# Mutating a minibinder against a NifU N-terminal domain protein

The target is a NifU N-terminal domain-containing protein from Candidatus Curtissbacteria, a member of a family involved in iron-sulfur cluster assembly.

Target sequence: MDIYREEILEHWRSPQNFGKLEDADFVIDQINPLCGDQVTFYFKIKKGKISKISFTGKGCAISIASASILSEAILNKPVSALAKIAGRDVLKMIGGPVGPARLKCAFLSLEAIRKIGSSRLKLEQ

Starting minibinder, 63 residues: DIEENKKLAEKIAKEIVKILKENGITNVRPIGRIIVLKKRSIYFYFELENGEWFYIILKEYLQ

The site centres on a target strand, D25 to I31, with neighbouring loops and a helix bearing K115 and L121. The binder's first strand pairs with the target strand through backbone hydrogen bonds, while its first helix lies against target V27 and Y42.

All structures and outcomes here are a model's predictions, plausible but untested by experiment. Each variant is made from, and compared with, the current lead, initially the starting design.

## I2->P and L37->I

Binder I2, in the first helix, rests against target E22 and Y42, and the loop residue L37 against target A24 and D25. The variant is an equally good predicted binder, and the lead is unchanged. P2 makes no lasting contact, while I37 keeps the backbone hydrogen bond to target D25, which may matter more than the lost packing.

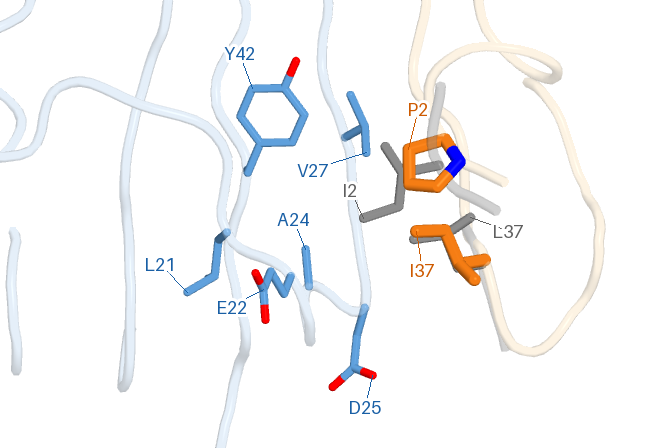
L37->I and I2->P near target E22, A24, D25 and Y42, with old side chains gray, new ones orange and target residues blue. In every panel, a dashed line is a polar contact in that particular model; a bond that most other predictions lack is treated as absent in the text.

## R29->P, R33->I and K39->D

On the binder's first strand, R29 touches target P33, and R33 holds target D29 by both backbone and salt bridge. Binder K39 grazes target E124. A far poorer predicted binder results, with no reliable placement on the target. Proline may distort the strand and aspartate may repel E124, but the effects cannot be separated.

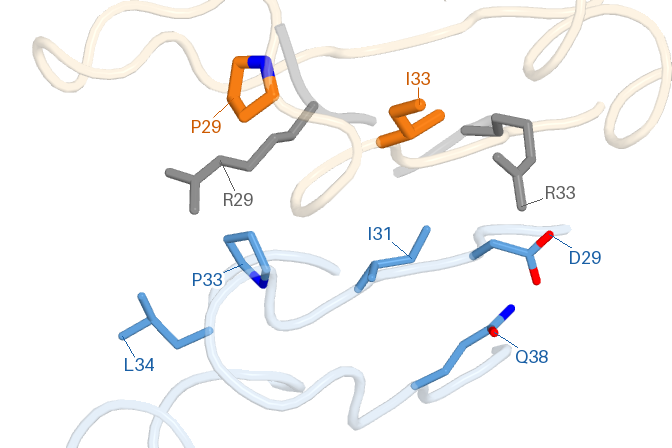
R33->I and R29->P laid onto the earlier pose, beside target D29, I31 and P33.

## K6->V

Binder K6 reaches from the first helix to lie on target V27 and hydrogen-bond to target Y42. With valine, the design is neither a better nor a poorer predicted binder, and the mutation is dropped. V6 only brushes V27, so the lysine's hydrogen bond appears dispensable.

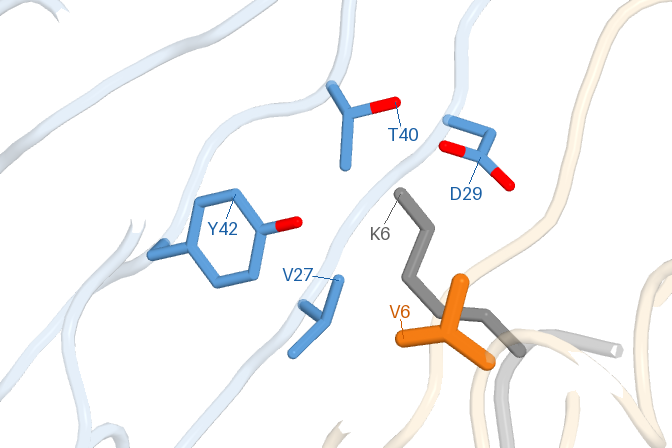
K6->V near target V27, D29, T40 and Y42.

## L37->A and S41->K

Binder L37 covers target A24 and D25, whereas S41, in the second strand, has no consistent partner. Together the mutations give a poorer predicted binder. A37 retains only its backbone bond, and K41 hydrogen-bonds to the backbone of target Q125. Lost packing at position 37 is a plausible cause, though the lysine may contribute.

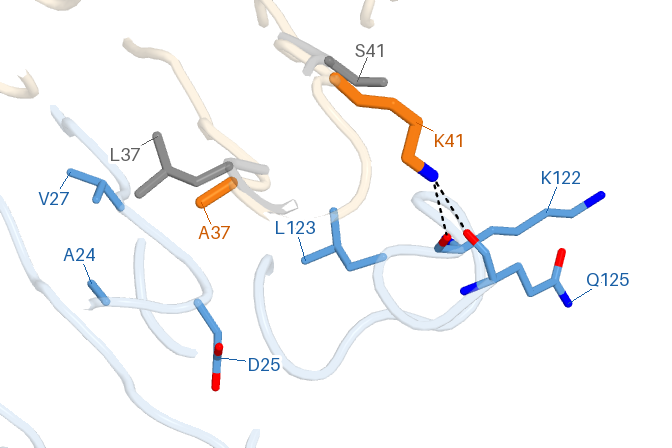
L37->A and S41->K with target A24, D25 and Q125.

## E3->D, P30->A and Y55->L

Binder E3 forms a salt bridge with target K20, while P30 and Y55 just reach target I31 and R120, respectively. The variant is a comparable predicted binder and is not kept. The shorter D3 loses the bridge, A30 meets target Q30, and L55 meets target R120 and L121. Gains and losses may cancel.

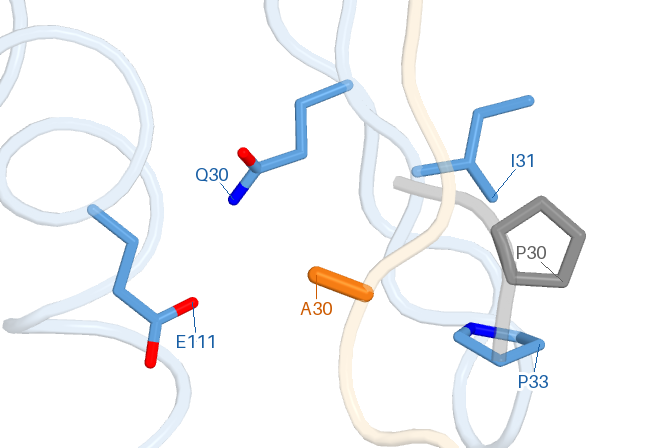
P30->A near target Q30, I31 and P33, with the old binder laid onto the new pose.

## I34->V

Binder I34 nestles among target I28, K115 and L121. Trimming it yields much the same predicted binder, so isoleucine stays. V34 loses L121 but keeps the other two contacts, which apparently suffice.

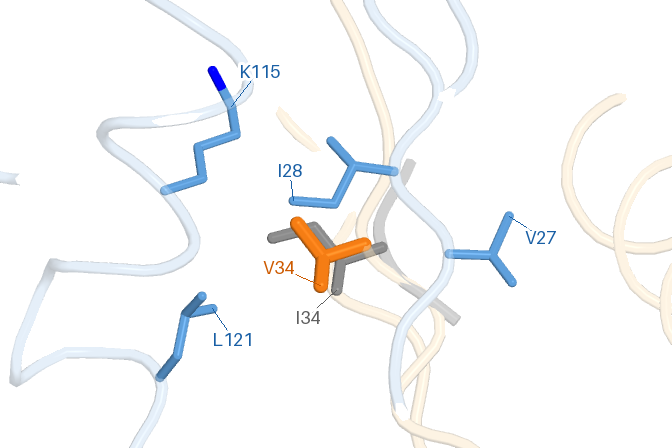
I34->V among target I28, K115 and L121.

## I2->A, V36->I and K39->R

Binder I2 contacts target E22 and Y42, V36 lies on target F26, and K39 skims target E124. As a predicted binder the variant is level with the current lead, which stands. A2 keeps Y42, I36 adds target L121, and R39 still skims E124. Each mutation preserves nonpolar character or positive charge, probably explaining the tolerance.

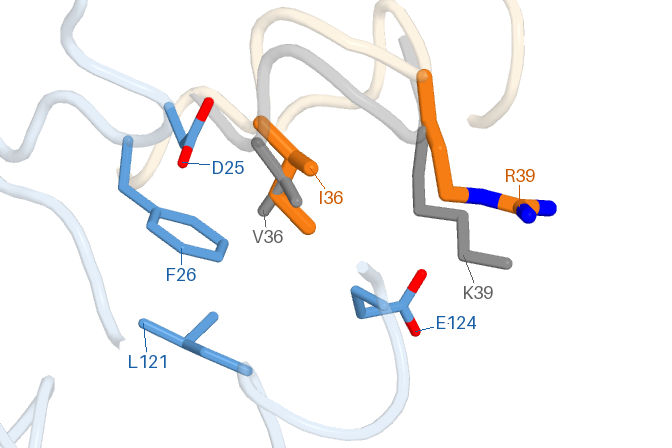
V36->I and K39->R beside target F26, L121 and E124.

## R29->P and V36->K

Near opposite ends of the binder's first strand, R29 touches target P33 and V36 touches target F26. This variant is a far poorer predicted binder, and its position is uncertain. Either mutation could be responsible: proline lacks the backbone NH used in sheets, and lysine brings charge to a nonpolar contact.

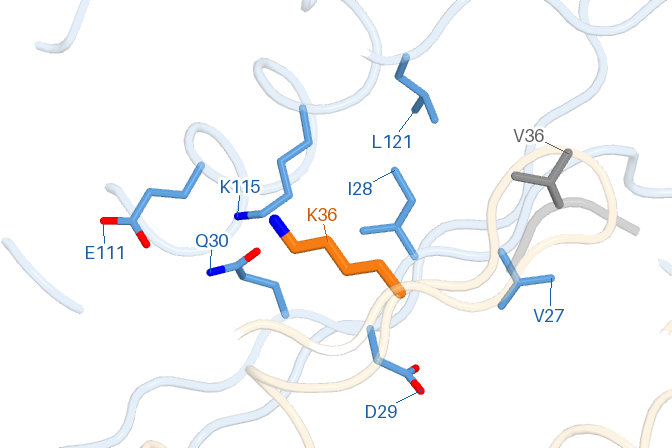
V36->K laid onto the earlier pose, with target V27, I28, K115 and L121.

## K6->R

Binder K6 leans on target V27 and donates a hydrogen bond to target Y42. Arginine makes the design a better predicted binder, and it becomes the current lead. R6 keeps V27, packs against and hydrogen-bonds to target T40, and takes over the salt bridge to target D29 from binder R33. Its broad guanidinium group likely helps by engaging two polar partners at once.

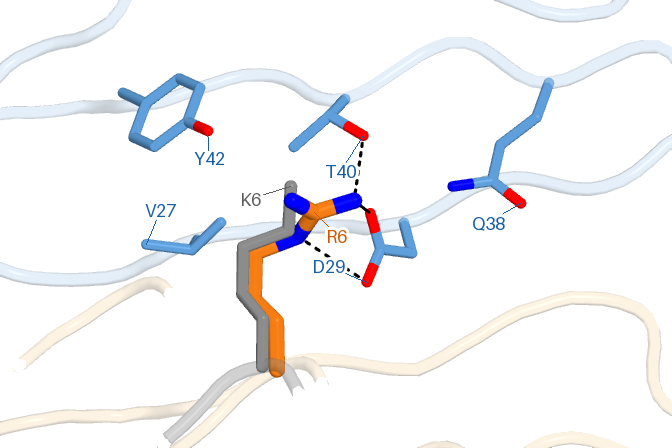
K6->R with target V27, D29, T40 and Y42.

## I2->R, K39->A and E47->N

In the current lead, binder I2 sits among target E22, A24, V27 and Y42, K39 forms a salt bridge with target E124, and E47 grazes target P33. The outcome is a far poorer predicted binder that the model cannot place reliably. Charge in a partly nonpolar niche and removal of the bridge are both possible causes.

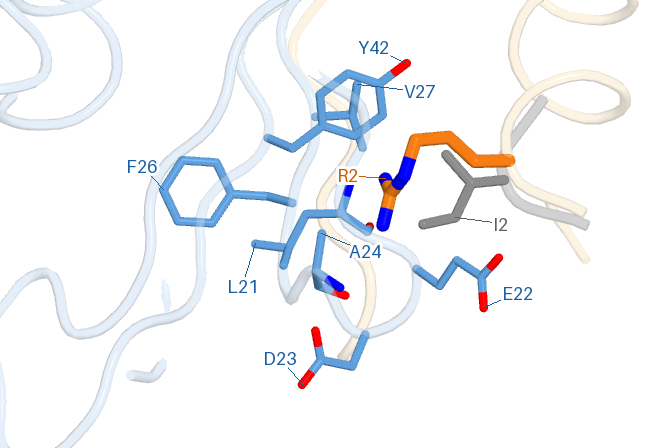
I2->R laid onto the earlier pose, near target E22, A24, V27 and Y42.

## I31->N, I34->V and V36->I

Binder I31 bonds through its backbone to target Q30 and I31 and rests on target P33. Binder I34 contacts target I28, K115 and L121, and V36 now touches target L123. The variant is a far poorer predicted binder, without a dependable bound structure. Because the starting design tolerates the other two mutations, suspicion falls on asparagine, which is polar and a weak strand former.

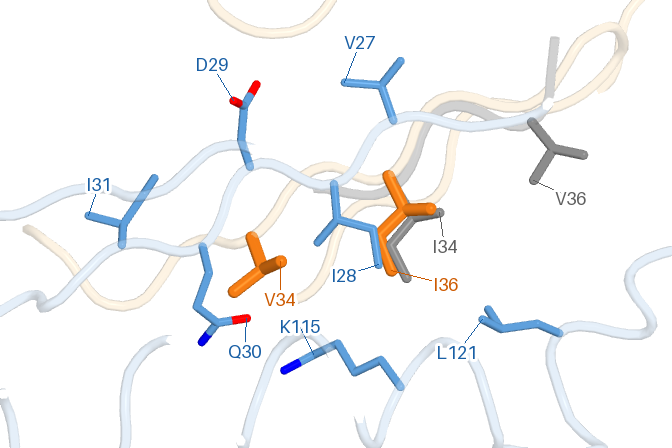
I34->V and V36->I laid onto the earlier pose, with target I28, K115 and L121.

## R6->P, I35->T and Y43->W

Binder R6 engages target V27, D29 and T40, I35 pairs with the backbone of target V27, and Y43 lies on target L121. These mutations produce a far poorer predicted binder. T35 keeps its backbone bond and W43 spreads over target R120, L121 and E124, but P6 holds nothing and binder I2 loses most of its packing. Proline probably disturbs the helix as well as removing the arginine's bonds.

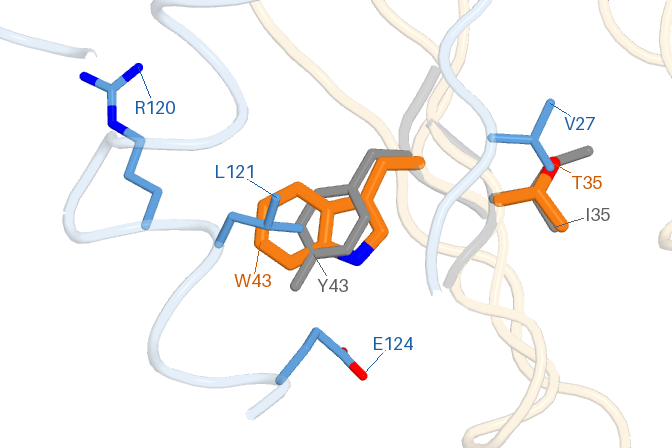
Y43->W and I35->T near target V27, R120, L121 and E124.

## R6->H

Binder R6 spans target V27, D29 and T40. With histidine in its place, the design is a poorer predicted binder. H6 hydrogen-bonds to D29 and touches T40 but misses V27, and the salt bridge reverts to binder R33. A shorter, mostly neutral side chain seems unable to replace arginine's reach and charge.

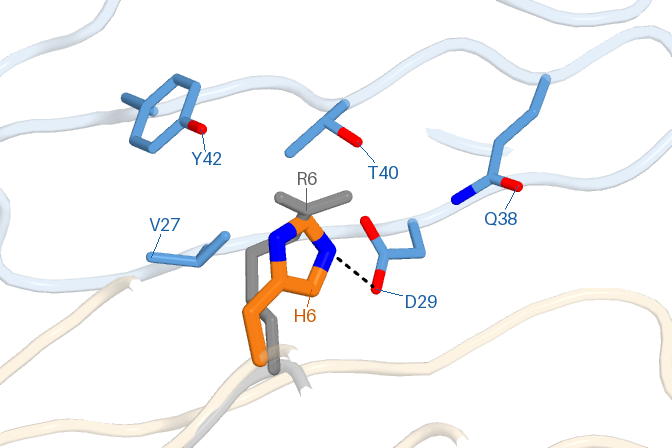
R6->H beside target V27, D29 and T40.

## R29->F, I34->W and V36->L

Binder R29 meets target P33, I34 meets target I28, K115 and L121, and V36 meets target L123. The variant proves a far poorer predicted binder. F29 keeps P33, W34 trades L121 for target F43 and I116, and L36 shifts to target F26. These contacts do not explain so large a loss, although tryptophan may crowd the paired strands.

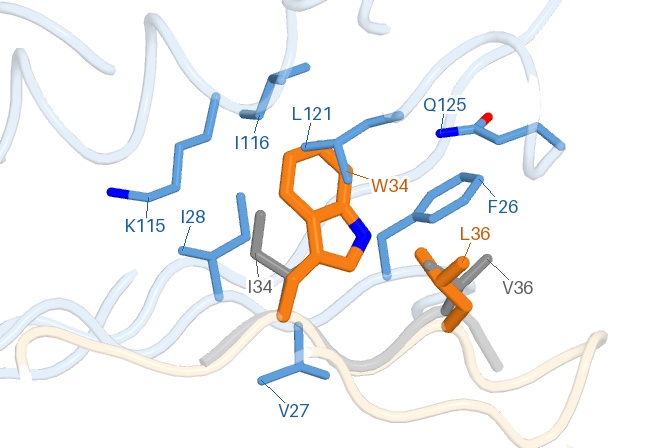
I34->W and V36->L with target F26, I28, K115 and I116.

## K39->D

From its loop, binder K39 forms a salt bridge with target E124. Reversing this one charge gives a far poorer predicted binder with no trustworthy docked position. Repulsion from E124 is the likely reason, consistent with the earlier tolerance of arginine here.

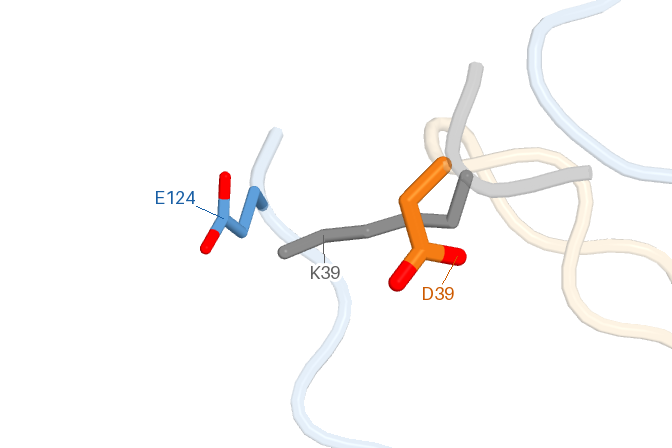
K39->D laid onto the earlier pose, beside target E124.

## I2->M, R29->M and I34->M

Binder I2 occupies the niche by target Y42, R29 touches target P33, and I34 sits among target I28, K115 and L121. With three methionines the design is a far poorer predicted binder, too uncertainly placed for contacts to be read. Flexible methionine may support the strand less well than a branched residue at 34, but no mutation is isolated.

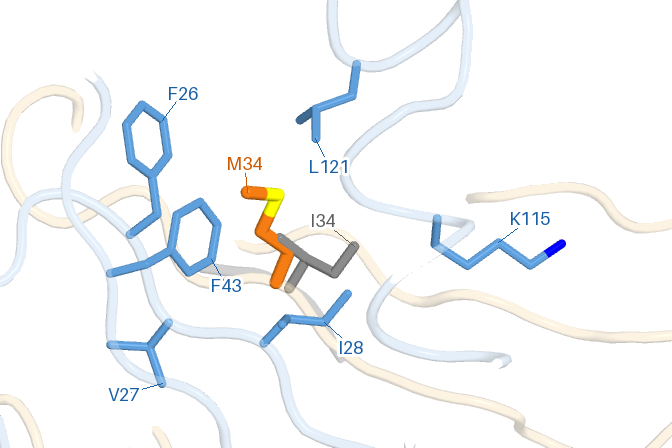
I34->M near target I28, F43, K115 and L121.

## L37->F and Y55->E

Binder L37 touches target D25 and bonds to its backbone, while Y55, in the third strand, scarcely reaches target R120. The pair makes a better predicted binder, and both mutations enter the current lead. F37 keeps the backbone bond and extends across target D25, F26 and V27, and E55 forms a salt bridge with R120. Broader packing, complementary charge or both may account for the gain.

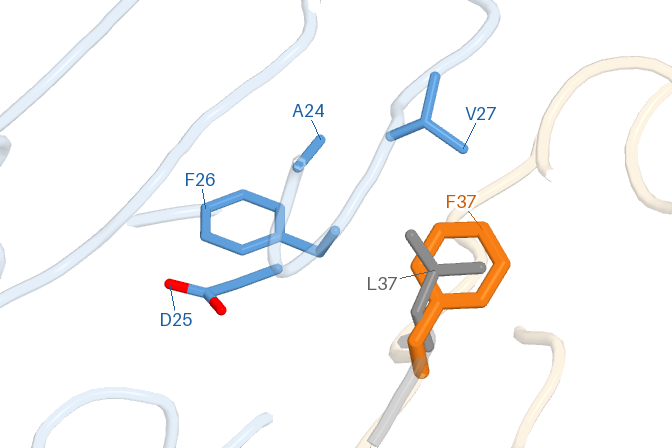
L37->F with target A24, D25, F26 and V27.

## E10->K, G32->S and R33->I

Binder E10, in the first helix, has no stable contact. Binder G32 lightly touches target D29, Q30 and I31, and R33 pairs with the backbone of D29. The variant is a better predicted binder, and all three mutations are carried forward.

K10 joins R6 in a salt bridge to target D29, S32 hydrogen-bonds to target Q30 and K115, and I33 preserves the backbone pairing. With the helix supplying positive charge, position 33 can plausibly afford a neutral, strand-favoring residue. The share due to each mutation is unknown.

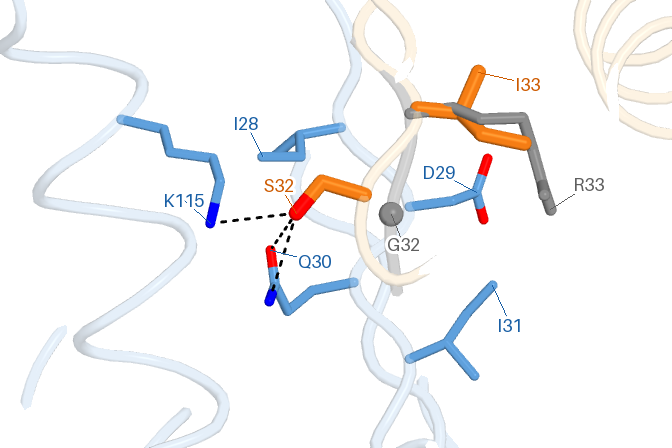
G32->S and R33->I beside target D29, Q30 and K115.

## V36->I and I57->L

Binder V36 rests on target L123, while I57 has no regular target partner. The result is an equivalent predicted binder, and the current lead is retained. I36 still touches L123 and L57 gains nothing, as might be expected of conservative changes.

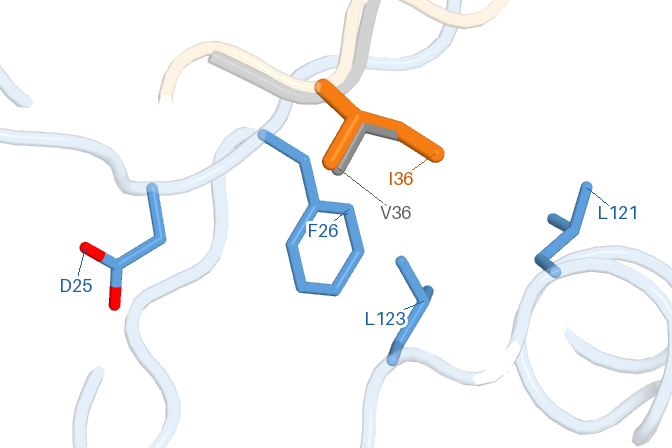
V36->I near target F26, L121 and L123.

## The final design and what the target wants

The best design carries K6->R, E10->K, G32->S, R33->I, L37->F and Y55->E. It is a far better predicted binder than the starting design, and its interface is modelled with confidence.

Final sequence: DIEENRKLAKKIAKEIVKILKENGITNVRPISIIIVFKKRSIYFYFELENGEWFEIILKEYLQ

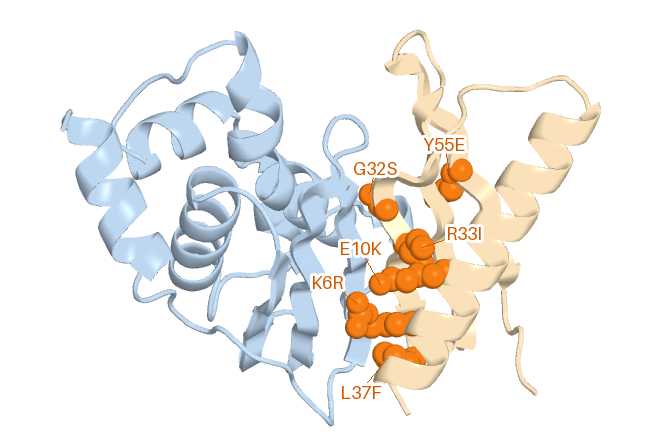
The final complex, with the target pale blue, the binder pale orange and side chains that differ from the start as orange spheres.

The predictions favor a binder strand whose positions 31, 33, 35 and 37 pair with the backbone of target I31, D29, V27 and D25. Along it, they favor branched nonpolar residues at 31, 34 and 36, with valine or isoleucine serving at the last two. A small hydrogen-bonding residue at 32 and an aromatic ring at 37 also appear suitable, though neither is tested alone.

Around the strand, the predictions favor complementary charge: arginine at binder position 6 for target D29 and T40, and a basic residue at 39, which in the final design bonds to the backbone of target L121 and K122. Lysine at 10 facing target D29 and glutamate at 55 facing target R120 have support from combined mutations.

The clearest thing to avoid is an acid at binder position 39, and histidine is a poorer choice than arginine at 6. Combined mutations also caution against proline at 6 or 29, polar or charged residues at 31 and 36, tryptophan or methionine at 34, and alanine at 37.